Student: The target is a zinc-binding domain-containing protein from an unclassified Flavonifractor, possibly just one domain of it.

Its sequence: MSMVRIRCKCFQCGKTFEWKAERWDFGDAKEWERWAREKVVCCPDCEREAYEELRKKGINIFYSKPYAYKSTVLHGTKKQVEQAEMIRQNLLLDAGRFLFANQTRAYELRDFVIQSNVMRVLDDLRDVLVRAQNERSAAWWIKHNCSDGPHLLWRCYWEQRPKKLMIISA

The starting 72-residue minibinder: MKKRSKKEQDRDFFRIILAAALAIFKEYLAQGDLERAERYLKNVQEVLKKYSKDFSFFLRLLERIFREIVRR

Computed backbone of the complex, before any changes:
Amino acid sequence: MSMVRIRCKCFQCGKTFEWKAERWDFGDAKEWERWAREKVVCCPDCEREAYEELRKKGINIFYSKPYAYKSTVLHGTKKQVEQAEMIRQNLLLDAGRFLFANQTRAYELRDFVIQSNVMRVLDDLRDVLVRAQNERSAAWWIKHNCSDGPHLLWRCYWEQRPKKLMIISA
Amino acid sequence: MKKRSKKEQDRDFFRIILAAALAIFKEYLAQGDLERAERYLKNVQEVLKKYSKDFSFFLRLLERIFREIVRR
Repeated sequence: MSMVRIRCKCFQCGKTFEWKAERWDFGDAKEWERWAREKVVCCPDCEREAYEELRKKGINIFYSKPYAYKSTVLHGTKKQVEQAEMIRQNLLLDAGRFLFANQTRAYELRDFVIQSNVMRVLDDLRDVLVRAQNERSAAWWIKHNCSDGPHLLWRCYWEQRPKKLMIISA
Repeated sequence: MKKRSKKEQDRDFFRIILAAALAIFKEYLAQGDLERAERYLKNVQEVLKKYSKDFSFFLRLLERIFREIVRR
């Protein structure tokens, strides 16, 4: 067993903190460190606050980190950018909350094969969120002004999949 | 931010379960492993039955999707 830690900056509050993990050996620890430096995470205080909101709803979570989005500069006319920034802010925050809540519920699944496959879909939706965070076109956001964050995630998810699967997204 | 009802939260989660089931059905059937696909379907149906009284629609949808894929 090897302990590994990295210093991160909380995306939510900006506080510097240590993210720690216990790994099988030194090689596993180095692989984890490389993976972890690519993640956007919250500090323990912000994580605790997100936990408390979920606990009020009776959702049992065991150490999921809430996701937060990174903002990128949007390109377009001044009017397009202003509209797109509001759309993006609302949809990305809502999508992040959706993913966090459902990741938490997925850990409660007792069938590990089903849990693993559900986690793969959640990871794919998370990749959609990351790509949307990196979207620089204001026009794109205006075109993708969905009713909520989950609709944005599913719309983008199915755009990359066979069309007959879209029946599920109804 | 909009507050989602319990029913809407459950529906959100079921969409994820159904998407996962569809992806894995296609994978198993592409490998020619019908037995594994049927076993997975059965296990997902058991999970869905435990979540809500209103899951009959989703159970029928899952069964319809499975039959459509197997028919190919």

Where does the binder sit?

Tutor: On a mostly helical site, where the target's hydrophobic Phe98, Ile114, Val118, Val121, Leu122 and Trp154 mix with charged Arg105, Arg120 and Asp148. The binder's first helix supplies most contacts. All structures and binding outcomes here are computational estimates, not measurements.

Student: The first round makes I24A in helix 1 and E46Q in helix 2. Binder Ile24 rests against target Asn117, while Glu46 has no lasting partner. What happens?

Tutor: Predicted affinity is higher, and this becomes the baseline. Ala24 only grazes target Asn117, and the binder shifts. A smaller side chain may let the helix settle better, though either mutation could be responsible.

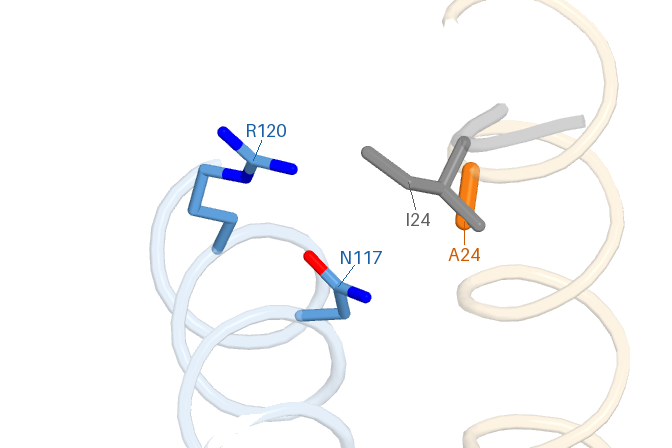
I24A beside target Asn117 and Arg120, with the old side chain gray, the new one orange and target residues blue. Each close-up shows one of several predicted models, with close polar atoms joined by dashes; the description keeps to bonds found in a majority of the models.

Student: What about A23N and L61I? Binder Ala23 has no regular contact, and Leu61, in helix 3, meets target Ile168.

Tutor: The pair is predicted to improve binding and joins the baseline. Asn23 brushes target Val121, Tyr157 and Arg161, while Ile61 keeps target Ile168. Binder Leu22 gains target Leu165, and binder Ile65 loses target Ile167. This edge may fit more snugly, but the mutations' contributions cannot be separated.

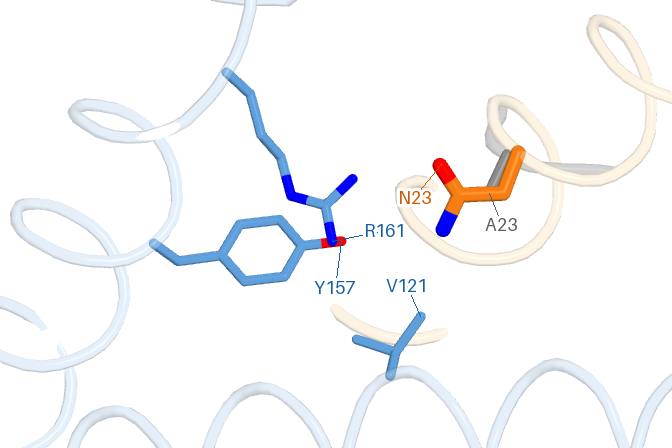
A23N with target Val121, Tyr157 and Arg161.

Student: And I16P with A19E? In helix 1, Ile16 nestles among target Phe98, Asn102, Val121, Leu122 and Trp154; Ala19 meets target Val121, Trp154 and Trp158.

Tutor: Predicted affinity is far lower, and no reliable binding arrangement emerges. Proline probably disrupts the helix, while glutamate brings charge into a hydrophobic patch.

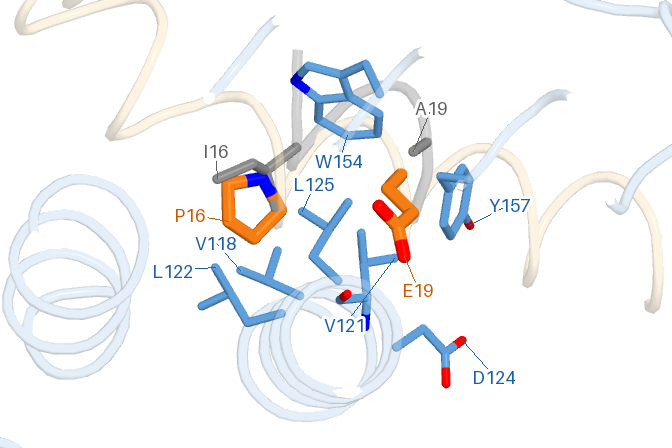
A19E and I16P with target Val118, Val121, Leu122, Asp124, Leu125, Trp154 and Tyr157.

Student: How do M1L and K26I fare? In the baseline, neither the binder's terminal Met1 nor its helix 1 Lys26 consistently reaches the target.

Tutor: They are predicted to impair binding. Leu1 meets target Leu93, and Ile26 skims target Leu165, which binder Leu22 loses. The added hydrophobic contacts may not repay that loss.

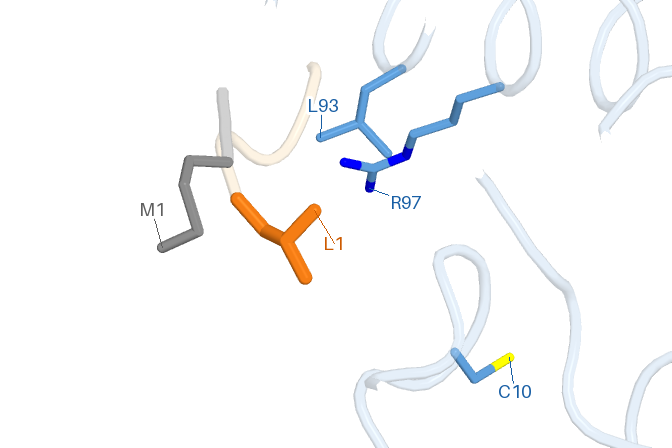
M1L near target Cys10, Leu93 and Arg97.

Student: Next come D12V and V47K. Binder Asp12 lies against target Phe98; Val47, in helix 2, grazes target Leu109 and Ile114.

Tutor: This is expected to be a weaker binder. Val12 keeps target Phe98, Lys47 leans on target Ile114, and the binder moves, pairing its Arg4 with target Asp94. Lysine's charge may suit that hydrophobic neighbor poorly.

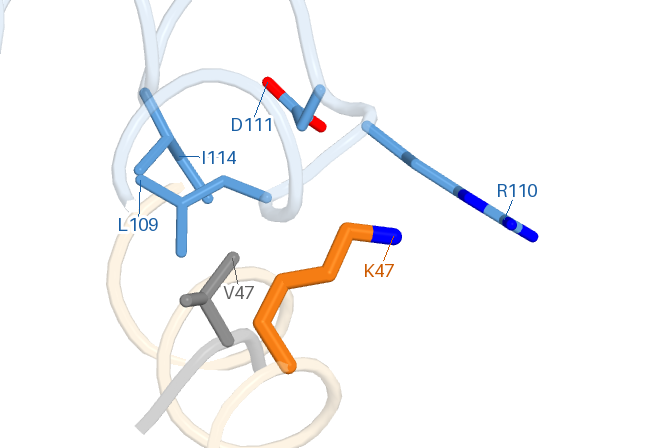
V47K with target Leu109, Arg110, Asp111 and Ile114.

Student: What of R4Y and R15D? Arg4, in the binder's opening loop, forms a salt bridge with target Asp148, and Arg15 rests on target Trp154.

Tutor: They are predicted to destabilize the complex. The binder shifts, with Tyr4 unpartnered and Asp15 still against target Trp154. Losing the bridge may matter, and aspartate probably covers an aromatic ring less well than arginine.

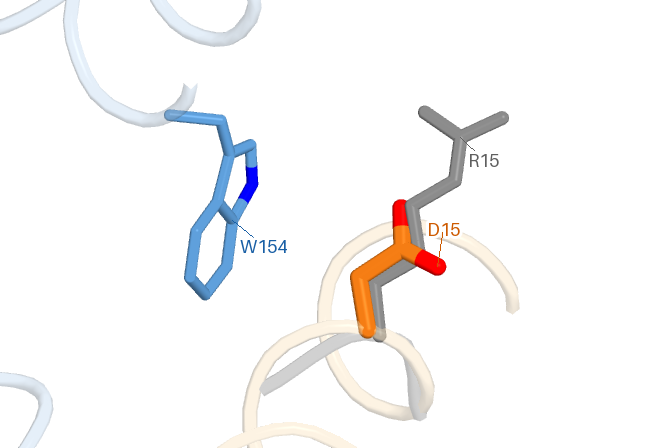
R15D beside target Trp154.

Student: Suppose the mutations are A20V and A24V. Binder Ala20 sits against target Asn117 and Val118, and Ala24 just reaches that same asparagine.

Tutor: A much weaker binder is expected, with no dependable placement. Branched valines may crowd the closely approaching helices, and they favor helix formation less than alanine does.

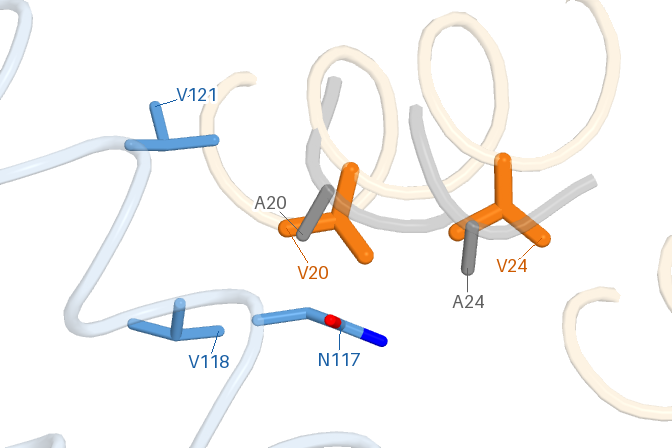
A20V and A24V with target Asn117, Val118 and Val121.

Student: And F13W with A20R? Binder Phe13 contacts target Asn102, Arg105, Ala106 and Leu109, while Ala20 faces target Asn117 and Val118.

Tutor: These are predicted to impair binding severely, leaving the binder's position uncertain. Both add bulk, so crowding is plausible, as with valine at position 20, but neither is tested alone.

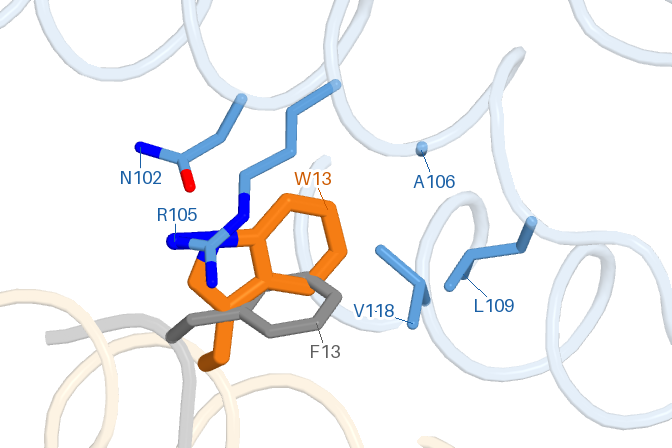
F13W among target Asn102, Arg105, Ala106, Leu109 and Val118.

Student: This round has I16L and A19Q, where both original residues touch target Val121 and Trp154.

Tutor: Predicted affinity is lower. Leu16 loses target Val121, while Gln19 adds target Tyr157. The shifted binder brings its Tyr28, Arg36 and Tyr40 onto target Phe11, but its Phe13 leaves target Asn102 and its Leu22 leaves target Leu165. The altered shapes seem to displace the central packing.

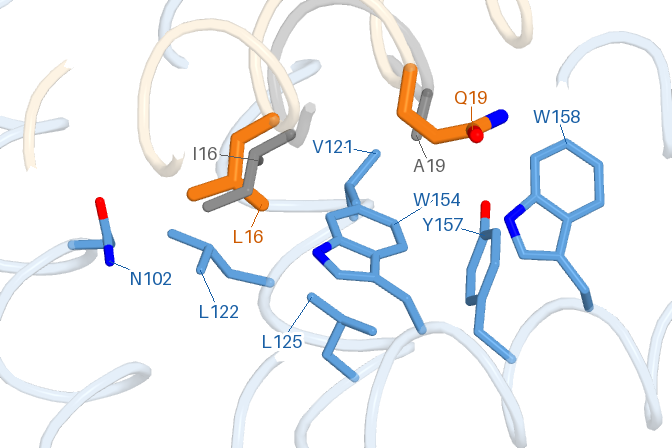
I16L and A19Q with target Asn102, Val121, Leu122, Leu125, Trp154, Tyr157 and Trp158.

Student: What about I16Y and I17V? Binder Ile16 occupies the patch around target Phe98 and Leu122; Ile17 lightly touches target Val118.

Tutor: They are predicted to destabilize the complex greatly, and no new contacts can be trusted. Tyrosine may be too large and polar for that patch, though Val17 could contribute.

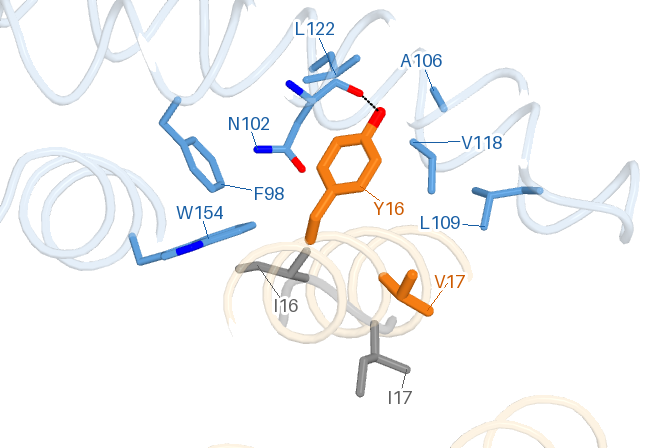
I16Y and I17V with target Phe98, Asn102, Ala106, Leu109, Val118, Leu122 and Trp154.

Student: And F13K with I16P? Binder Phe13 lies along target Arg105 and Leu109, and Ile16 against target Leu122 and Trp154.

Tutor: Predicted affinity is far lower, without a credible bound arrangement. Lysine would put positive charge near target Arg105, and proline cannot donate the backbone hydrogen bond a helix needs.

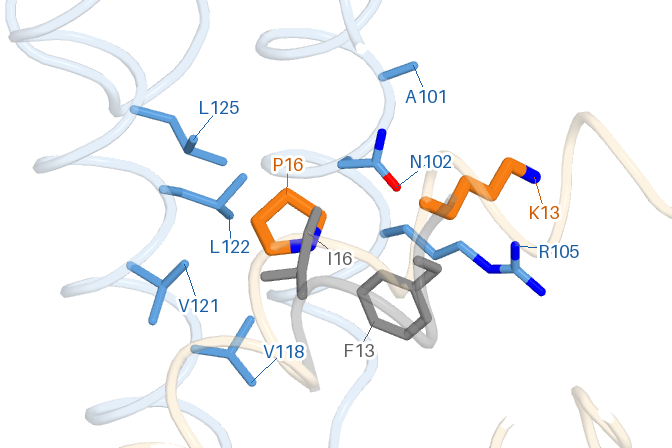
I16P and F13K with target Ala101, Asn102, Arg105, Val118, Val121, Leu122 and Leu125.

Student: How about D10K and Y40I? Binder Asp10 forms a salt bridge with target Arg105. Tyr40, in helix 2, covers target Val113, Ile114 and Asn117, hydrogen-bonding to the asparagine.

Tutor: This is expected to be a far weaker binder. It shifts, and neither new residue holds a contact. Reversing the charge and removing tyrosine's ring and hydroxyl probably cost separate anchors.

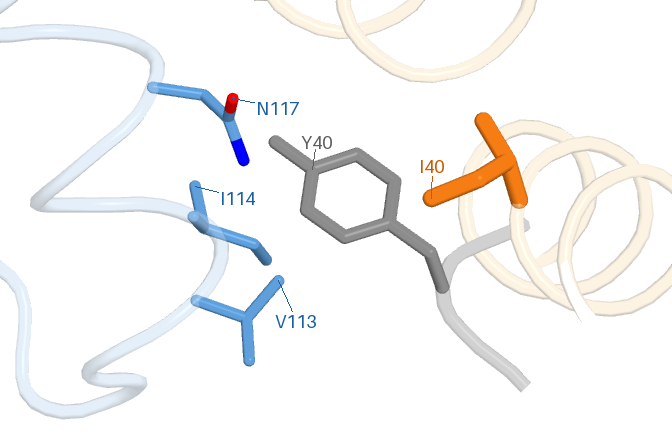
Y40I with target Val113, Ile114 and Asn117.

Student: Then F13Y and I16T? The original residues share target Asn102, with binder Phe13 also reaching target Ala106 and Leu109, and Ile16 target Phe98.

Tutor: Predicted affinity is much lower. In the repositioned binder, Tyr13 retains only target Asn102 and Arg105, and Thr16 loses target Phe98 and Asn102. Added hydroxyls may be costly to bury, and threonine fills less space.

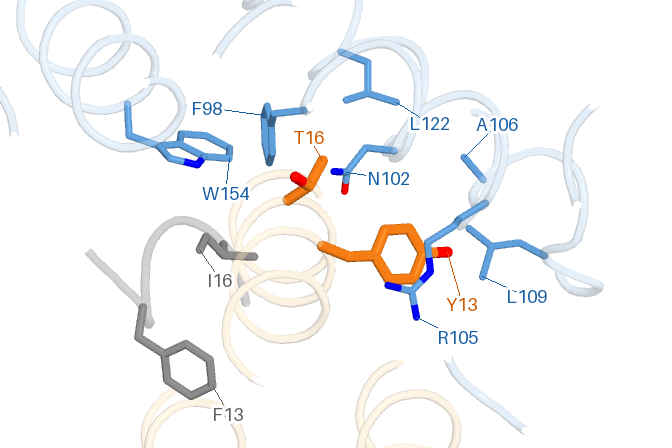
I16T and F13Y with target Phe98, Asn102, Arg105, Ala106, Leu109, Leu122 and Trp154.

Student: What do R15K and I17K do? Binder Arg15 leans on target Trp154, and Ile17 brushes target Val118.

Tutor: They are predicted to impair binding greatly. Lys15 keeps target Trp154, while Lys17 skims target Leu109, Ile114 and Val118. Binder Asn23 gains a hydrogen bond to target Arg161, but binder Leu22 and Val44 lose target Leu165 and Ile114, respectively. Charge among hydrophobic neighbors is a likely cause.

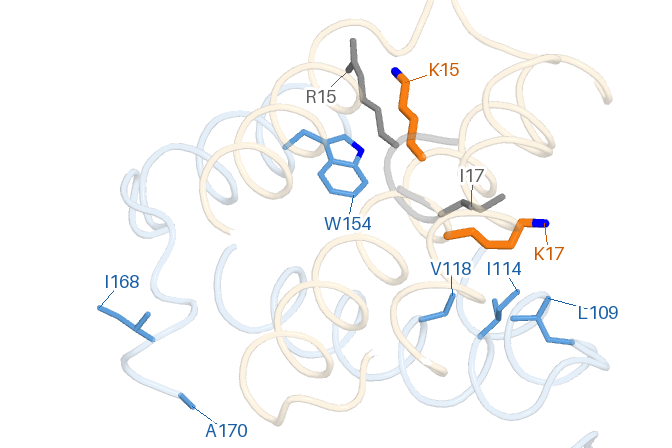
R15K and I17K with target Leu109, Ile114, Val118, Trp154, Ile168 and Ala170.

Student: And D10E with E27A? Binder Asp10 pairs with target Arg105; Glu27 pairs with target Arg120 but also touches the target's like-charged Glu31.

Tutor: Predicted affinity is lower. The binder moves, and neither replacement keeps a partner. Losing the salt bridges probably outweighs any relief from repulsion.

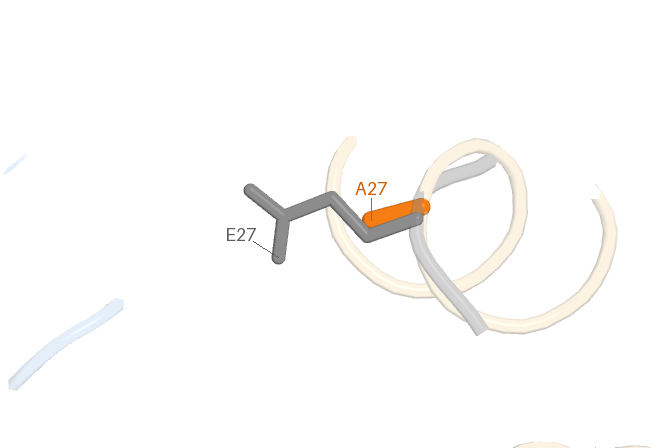
E27A, with no target residue close enough to be drawn.

Student: Which design is best overall?

Tutor: The baseline from round two, carrying A23N, I24A, E46Q and L61I. Its predicted affinity is far higher than the starting design's, and its interface is modelled with confidence.

Its sequence: MKKRSKKEQDRDFFRIILAAALNAFKEYLAQGDLERAERYLKNVQQVLKKYSKDFSFFLRILERIFREIVRR

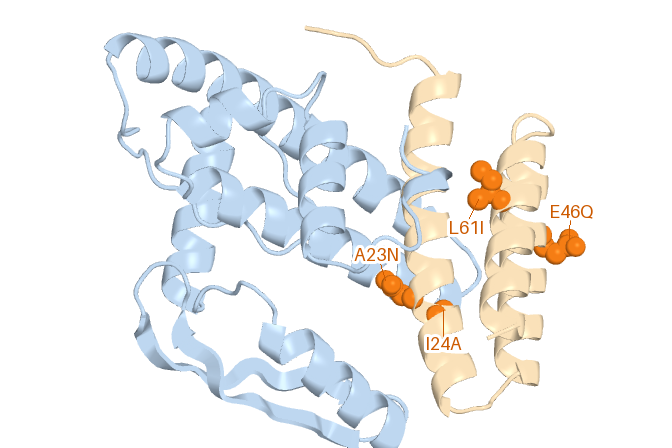
The whole final complex, with the target pale blue, the binder pale orange and side chains that differ from the start as orange spheres.

Student: So what does this target want from a binder?

Tutor: The predictions favor a closely fitted hydrophobic face on helix 1: Phe13 and Ile16, an uncharged Ile17, and small alanines at 19, 20 and 24. Around it, they favor binder Tyr40 against target Asn117, binder Asn23 and Ile61 at the edge, and salt bridges from binder Arg4, Asp10 and Glu27 to target Asp148, Arg105 and Arg120, respectively. They disfavor proline, charge, hydroxyls or extra bulk in the central face. Because the mutations come in pairs, each single-position preference remains an inference.